Mutating a minibinder against a helix-hairpin-helix domain protein

The target was a helix-hairpin-helix domain-containing protein from Gammaproteobacteria.

Target sequence: MTLSLGALAATVNINAADAETLSKELKGIGPVKAAAIVEYRKHHGAFSSPDQLTQVEGIGVKLLELNRARIVVREQE

Starting binder sequence: MTLEELAIRELRREQRDEVAFAYEFFARDVRKAGGSRKKIRDARVNLEYNLKKSRYQYPQKIRQARAEFAELRRRFGLPR

A model of the two together, with the target as the first chain:
């Protein structure tokens, strides 16, 4: 239900989510950019902050700011 | 205007914004591509995905909102 309080918890963990989930949940991020996020963390290790997304090719400050409120950075269990 | 109509109007506004953002980021990607055919193709793939996502998701969100308001009206006897 899009009007439930659960929408306040509608966030995506950029350390755990696969490319499909990233492209589904992040605005302006399609499959190429989502794959780039997954590749980045494979080679450089887990994100320690949302700001590190700007290190991913194709993701600049404006795209990060559009999505900041829905991004969480948690240790993958 | 009912609360339901306000919610649907807001969802339609959000859809328009998402479409505008998809084109804005496409234009940014193309400018950054420097003529690279691969980077322009990748930008198009992302644009088409984001437009398709918006076209699919928003009718679904609107149907869900209507269903929730209908349930609230039924449960609490509220006017439409």
């Amino acid at each position: 239900m899009t009007l439930s309080l659960g929408a306040l918890a509608a966030t995506v963990n950029i350390n755990a989510a696969d490319a499909e989930t990233l492209s589904k949940e992040l605005k302006g991020i399609g499959p190429v950019k989502a794959a780039a996020i997954v590749e980045y963390r494979k080679h450089h290790g887990a994100f320690s902050s949302p700001d590190q997304l700007t290190q991913v090719e194709g993701i600049g400050v404006k795209l990060l700011e559009l999505n900041r409120a829905r991004i969480v950075v948690r240790e993958q269990e | 205007m009912t609360l339901e109509e306000l919610a649907i109007r807001e969802l339609r506004r959000e859809q328009r914004d998402e479409v505008a953002f998809a084109y804005e980021f496409f234009a940014r990607d193309v400018r950054k591509a420097g003529g690279s055919r691969k980077k322009i193709r990748d930008a198009r793939v992302n644009l088409e995905y984001n437009l398709k996502k918006s076209r699919y998701q928003y009718p679904q969100k609107i149907r869900q909102a209507r269903a929730e308001f209908a349930e609230l009206r039924r449960r609490f006897g509220l006017p439409r």

All structures and changes in binding described here were predicted by computer, and none was measured at the bench.

Round 1. The mutations D29Q and Y49T together were predicted to be strongly deleterious. Asp29, on the binder's first helix, had formed a salt bridge with target Lys33. Tyr49, on its second helix, had hydrogen-bonded to target Ser23 and lain against Gly30 and Pro31. The variant could not be placed reliably on the target, and the lost charge and lost ring could not be judged separately. The starting design remained the running best.

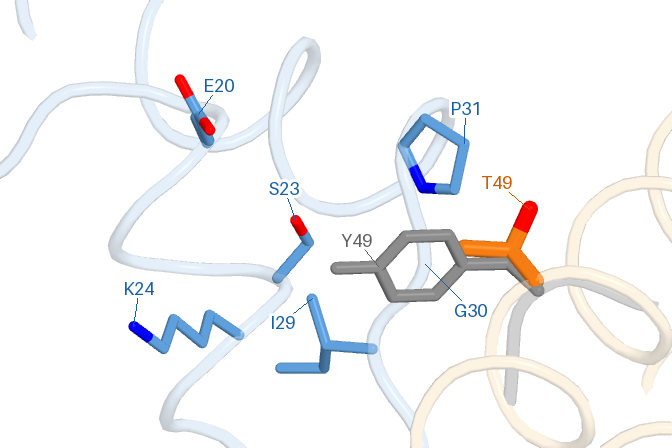
Y49T, with the variant laid onto the earlier design's pose near target Ser23, Gly30 and Pro31; in all close-ups the old side chain is gray, the new one orange and target residues blue. The close-ups each come from a single predicted structure, whose polar contacts are dashed; some don't hold up in repeat predictions, and the text doesn't count them.

Round 2. With F21D and S54Y, the modelled interface improved. On the binder's first helix, Phe21 had rested on target Leu66, which the aspartate only grazed. On the second, Ser54 had lacked a steady partner, whereas tyrosine reached the backbone of target Gly28 and formed a hydrogen bond. Either the longer reach or the added negative charge near a lysine-rich surface may have helped. Both mutations entered the running best.

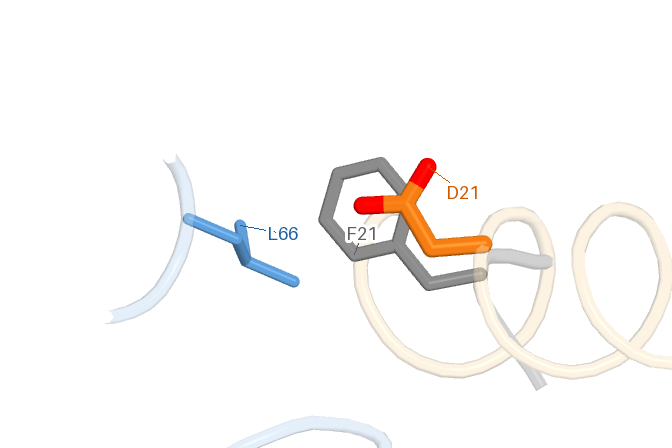
F21D beside target Leu66.

Round 3. N46Y was expected to reduce affinity sharply. Binder Asn46, on the second helix, had fitted against target Gly30, Val32 and Lys33, hydrogen-bonding to the backbone of Gly30 and Val32. Tyrosine left no dependable binding pose, probably because a large ring could not fit so close to the target's main chain. It was discarded.

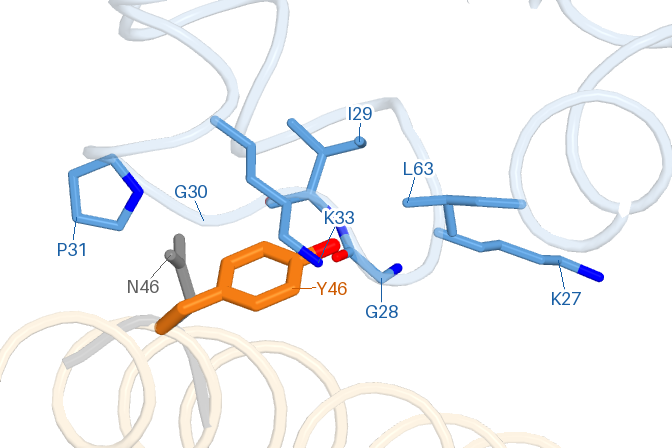
N46Y, with the variant laid onto the earlier design's pose near target Gly30, Pro31 and Lys33.

Round 4. K39R was predicted to be neutral. Lys39, on the binder's second helix, had only brushed target Glu57, while arginine formed a salt bridge with this loop residue. Elsewhere, binder Phe69 lost contact with target Leu3. The new ion pair brought no net gain, perhaps because water competes well for exposed charges, and lysine was retained.

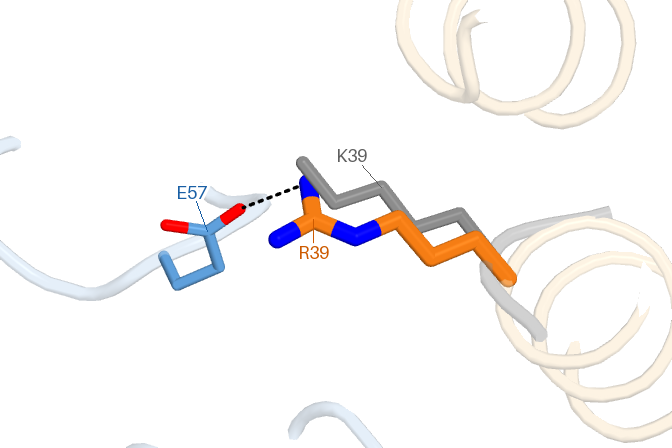
K39R beside target Glu57.

Round 5. The modelled interface deteriorated severely with D29E. Although glutamate kept the charge with which binder Asp29 had paired with target Lys33, the complex could no longer be modelled with confidence. One extra methylene group may have misplaced the carboxylate, suggesting that this site depended on length as well as charge. Asp29 stayed.

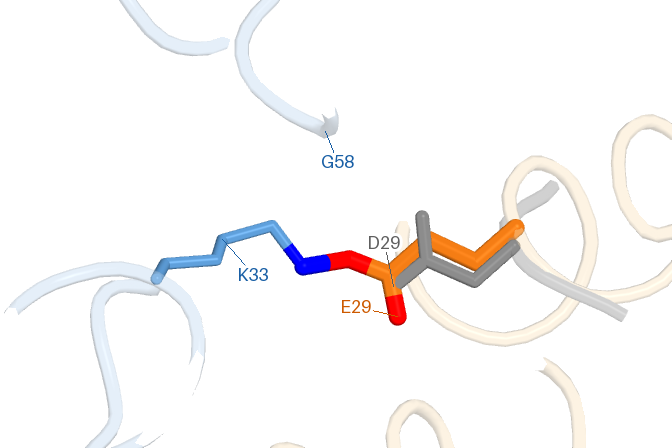
D29E near target Lys33 and Gly58.

Round 6. The Y49S variant was expected to be a much weaker binder. Binder Tyr49 had combined a hydrogen bond to target Ser23 with packing across Ser23, Gly30 and Pro31, and serine gave no convincing pose. Glycine and proline offer a shallow surface that suits an aromatic ring. Serine also has a hydroxyl, but presumably could neither cover that surface nor reach Ser23. The mutation was dropped.

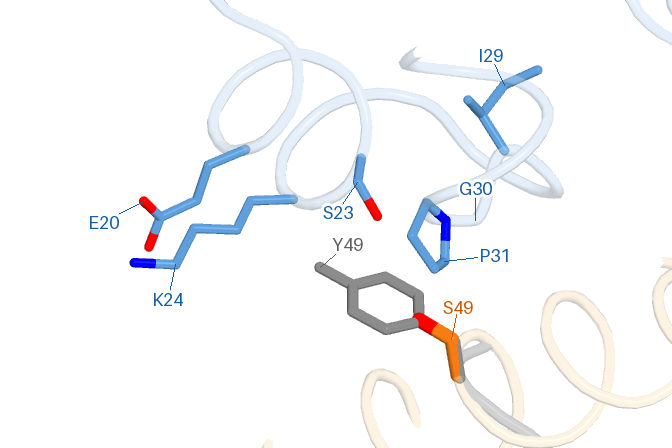
Y49S near target Ser23, Gly30 and Pro31.

Round 7. K53Y was expected to hurt binding badly. From the binder's second helix, Lys53 had lain along target Lys24 and hydrogen-bonded to the backbone of Ser23, Leu26 and Ile29, where a helix gives way to a loop. A lysine ammonium group can serve several converging carbonyl oxygens at once. Tyrosine cannot, which probably explained why the variant found no reliable placement. Lys53 was kept.

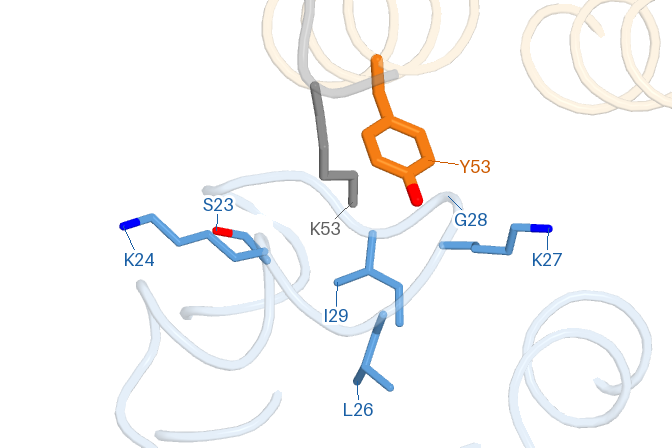
K53Y near target Ser23, Lys24, Leu26 and Ile29.

Round 8. F69A left predicted affinity essentially unchanged. Phe69, far along the binder's second helix, had touched target Leu3, and alanine made no lasting contact. That so large a side chain could be trimmed without penalty suggested that this outlying hydrophobic contact contributed little. The running best did not change.

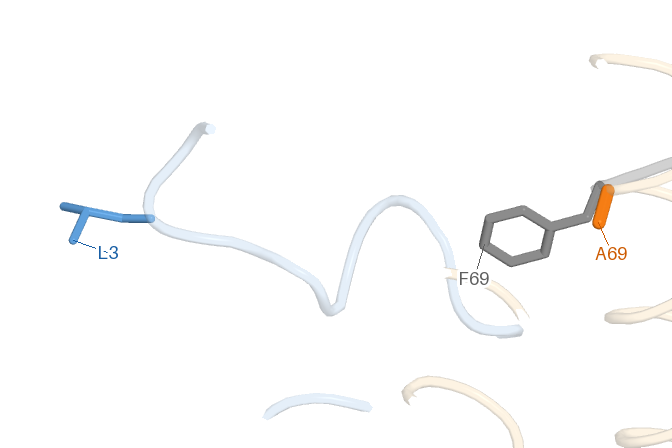
F69A beside target Leu3.

Round 9. F25W was predicted to be highly deleterious. Phe25, on the binder's first helix, had nestled against Lys62, Leu63 and Leu66 of a target helix, where leucines and the hydrocarbon stem of lysine make a good nonpolar seat. With tryptophan, the pose became uncertain. The site seemed fitted to a phenyl ring, with little room for the larger indole, and the mutation was rejected.

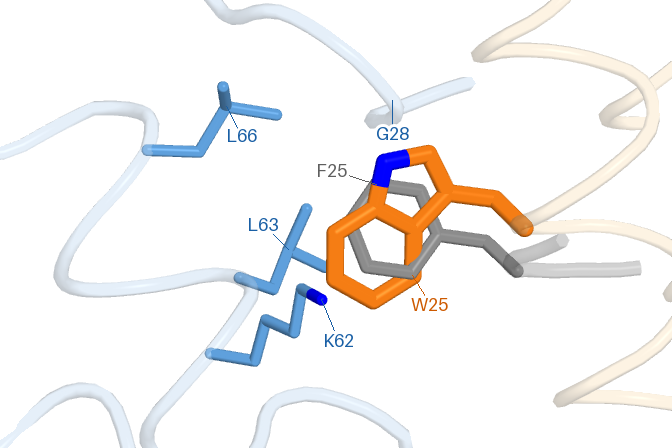
F25W near target Gly28, Lys62, Leu63 and Leu66.

Round 10. Combining Y54Q and Q57Y on the binder's second helix was expected to reduce affinity. Tyr54 had hydrogen-bonded to the backbone of target Gly28, and Gln57 to that of Lys24. After the exchange, neither position held a steady contact. Both residue types can form hydrogen bonds, so reach and direction probably mattered, although the cost could not be apportioned between them. Neither mutation was adopted.

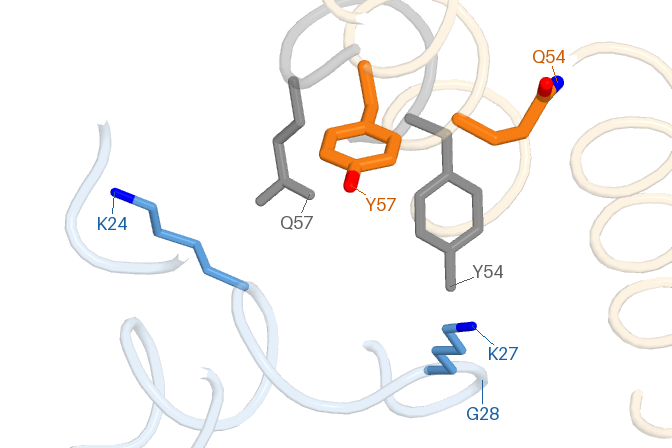
Y54Q and Q57Y near target Lys24, Lys27 and Gly28.

Round 11. With E18D, the modelled interface improved greatly. Glu18, on the binder's first helix, had packed against Lys27 in the target's loop and formed a salt bridge with it, and aspartate did the same. Binder Phe69 meanwhile parted from target Leu3. These contacts did not explain the gain, though a shorter, less flexible side chain may give up less freedom on pairing. This variant became the running best.

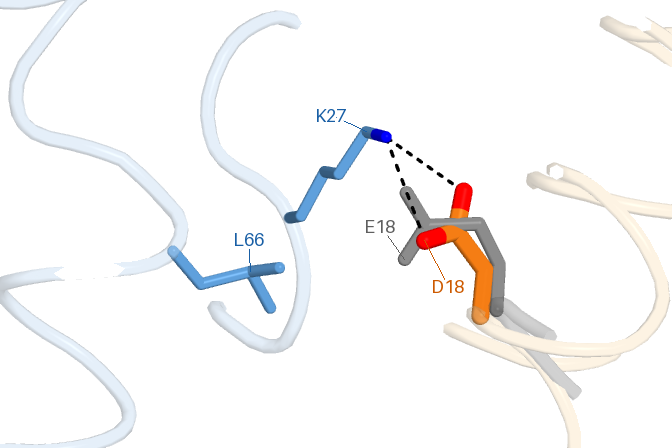
E18D near target Lys27 and Leu66.

Round 12. F25R was expected to weaken binding considerably. Where binder Phe25 had covered target Lys62, Leu63 and Leu66, arginine touched only Leu63. The disturbance spread: binder Glu24 and Lys39 lost their salt bridges to target Lys62 and Glu57, respectively, and binder Asn46 no longer packed against target Gly30. A flexible cation was probably a poor match for leucines flanked by a lysine. Phe25 remained in place.

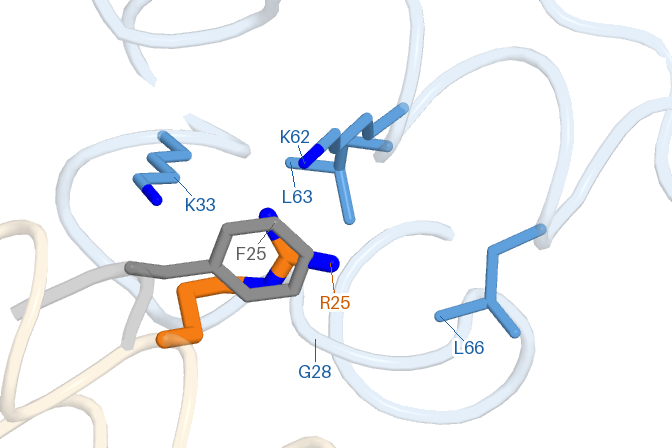
F25R near target Lys62, Leu63 and Leu66.

Round 13. The pair D29E and Y49A was predicted to be very deleterious. It lengthened the binder's partner for target Lys33 and removed the ring that had spanned target Ser23, Gly30 and Pro31. No trustworthy pose emerged. This agreed with rounds 5 and 6, but since D29E had been so damaging alone, the alanine's own effect was unknown. Both were set aside.

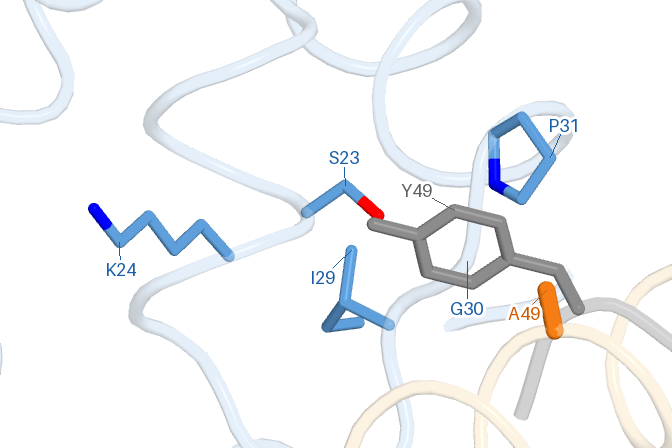
Y49A near target Ser23, Gly30 and Pro31.

Round 14. N46D was expected to enhance affinity. In the running best, binder Asn46 had hydrogen-bonded to the backbone of target Gly30 and packed against Gly30, Val32 and Lys33. Aspartate stayed against Gly30 and Val32, hydrogen-bonded instead to the backbone of Val32 and Lys33, and added a salt bridge with Lys33. These last residues begin a helix, where free backbone NH groups favor a negative partner. Aspartate probably supplied that charge without the bulk of the tyrosine in round 3. It was carried into the running best.

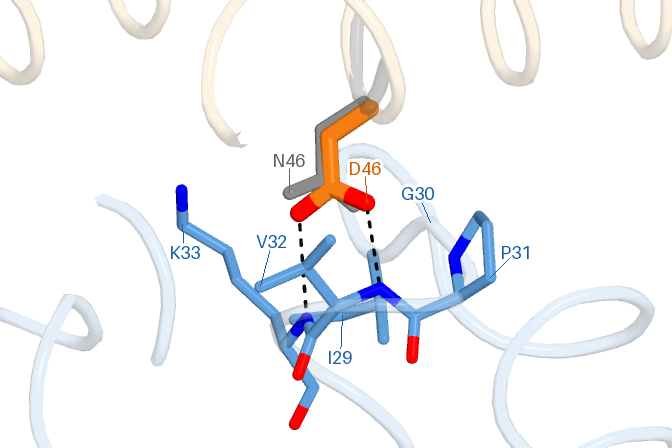
N46D near target Gly30, Val32 and Lys33.

Round 15. The modelled interface deteriorated with E24S and K53F. On the binder's first helix, serine gave up the salt bridge from Glu24 to target Lys62. At binder position 53, phenylalanine still leaned on target Lys24 but could not replace the lysine's hydrogen bonds to the backbone. Binder Gln57 also lost its bond to target Lys24. Either mutation could have been responsible, and neither was kept.

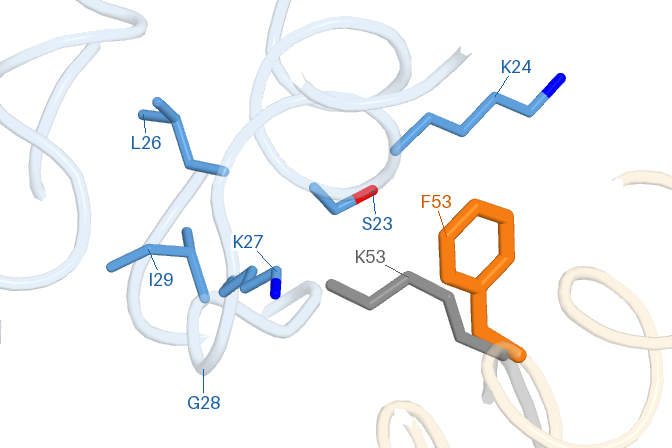
K53F near target Ser23, Lys24, Leu26 and Ile29.

Round 16. K53T gave what was expected to be a weaker binder. Threonine made no persistent contact, forfeiting both the packing of binder Lys53 on target Lys24 and its bonds to the backbone of Ser23, Leu26 and Ile29. Though polar, it was presumably too short to reach those carbonyls, and it carried no charge. The running best stood.

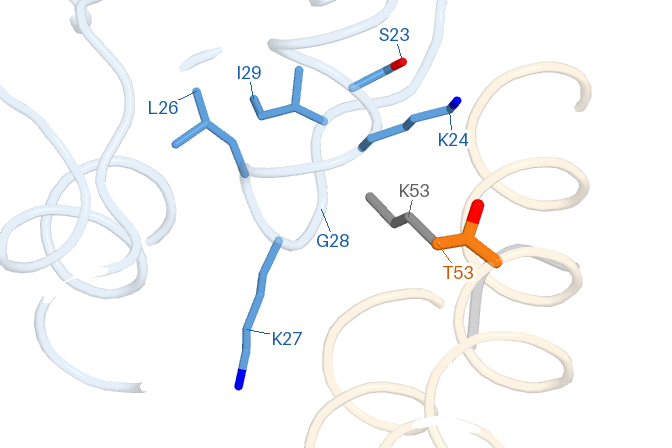
K53T near target Ser23, Lys24, Leu26 and Ile29.

Round 17. K53D was predicted to be deleterious. Aspartate held none of the contacts of binder Lys53, and the hydrogen bond from binder Gln57 to the backbone of target Lys24 disappeared too. A carboxylate cannot donate hydrogen bonds to carbonyl oxygens. Together with the other replacements here, this suggested that the site called for a long, positively charged donor, even on a target rich in lysines. The mutation was not taken forward.

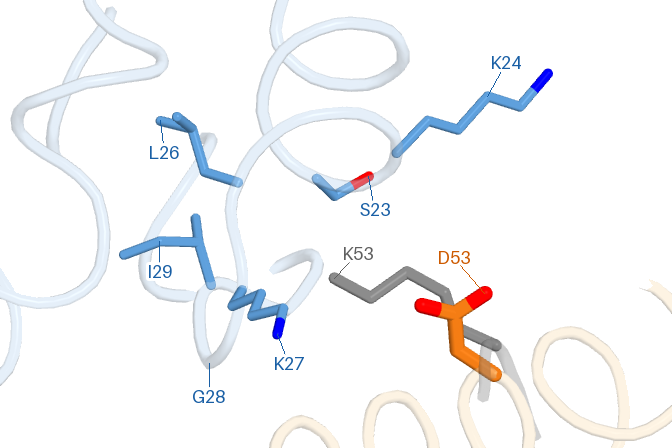
K53D near target Ser23, Lys24, Leu26 and Ile29.

Round 18. Introducing D42E and Y49R on the binder's second helix was expected to hurt. Glutamate packed against target Val32 as Asp42 had. Arginine retained the contact of Tyr49 with target Pro31 but lost those with Ser23 and Gly30, including the hydrogen bond. The contacts pointed to the missing tyrosine as the likelier cause, although neither mutation was tested alone. Both were abandoned.

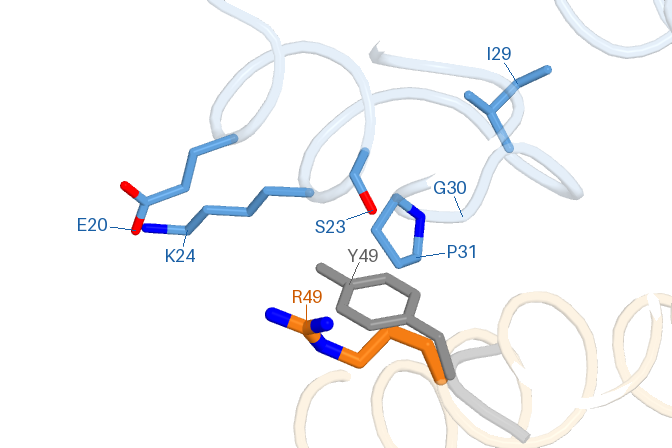
Y49R near target Ser23, Gly30 and Pro31.

Round 19. V45L was predicted to make no appreciable difference. Val45, on the binder's second helix, had packed against target Val32, and leucine did likewise. The spot apparently accepted either aliphatic side chain without rewarding the extra carbon, so valine was retained.

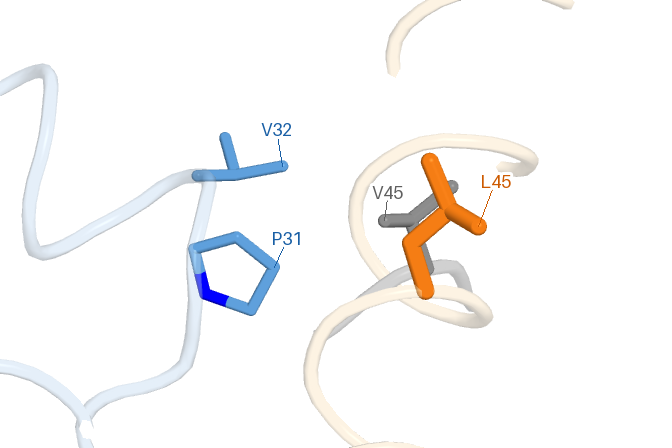
V45L beside target Pro31 and Val32.

The best design overall came from round 14 and carried E18D, F21D, N46D and S54Y. Its interface was modelled with confidence, and it was expected to be a much stronger binder than the starting design. In this final model, binder Asp21 formed a salt bridge with target Lys62, and binder Glu14 joined Asp18 in pairing with target Lys27.

Final binder sequence: MTLEELAIRELRREQRDDVADAYEFFARDVRKAGGSRKKIRDARVDLEYNLKKYRYQYPQKIRQARAEFAELRRRFGLPR

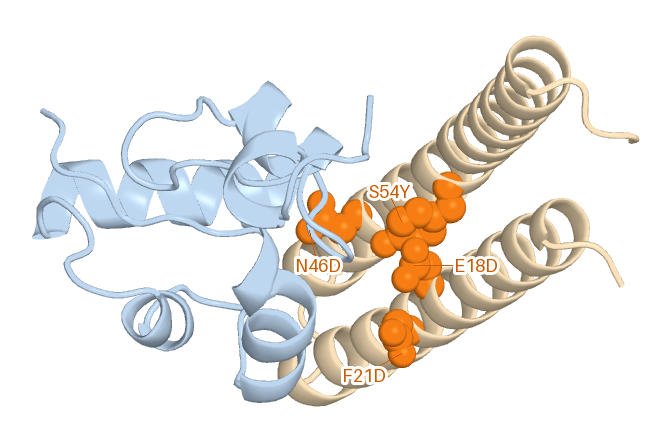
The whole final complex, with the target pale blue, the binder pale orange and the side chains that differ from the start shown as orange spheres.

The predictions favored a binder that met the target's lysines with well-placed acids and gripped the exposed backbone from Ser23 to Lys33. Aspartate was preferred to glutamate at binder position 18, opposite target Lys27, and at 29, opposite Lys33. It was also preferred to asparagine at 46, against the start of the helix bearing target Val32 and Lys33. The exception to this acidic pattern was binder position 53, where only lysine, of the residues tried, bonded to the target's backbone carbonyls.

The favored packing came from phenylalanine at binder position 25, on target Leu63 and Leu66, and tyrosine at 49, across target Ser23, Gly30 and Pro31. Binder Asp21, Glu24, Tyr54 and Gln57 added polar contacts, though their individual worth was never isolated, and the mutations tried at binder positions 39, 45 and 69 mattered little. The predictions argued against enlarging the binder's side chains at 25, 29 or 46, putting a positive charge at 25, shrinking Tyr49 or replacing Lys53.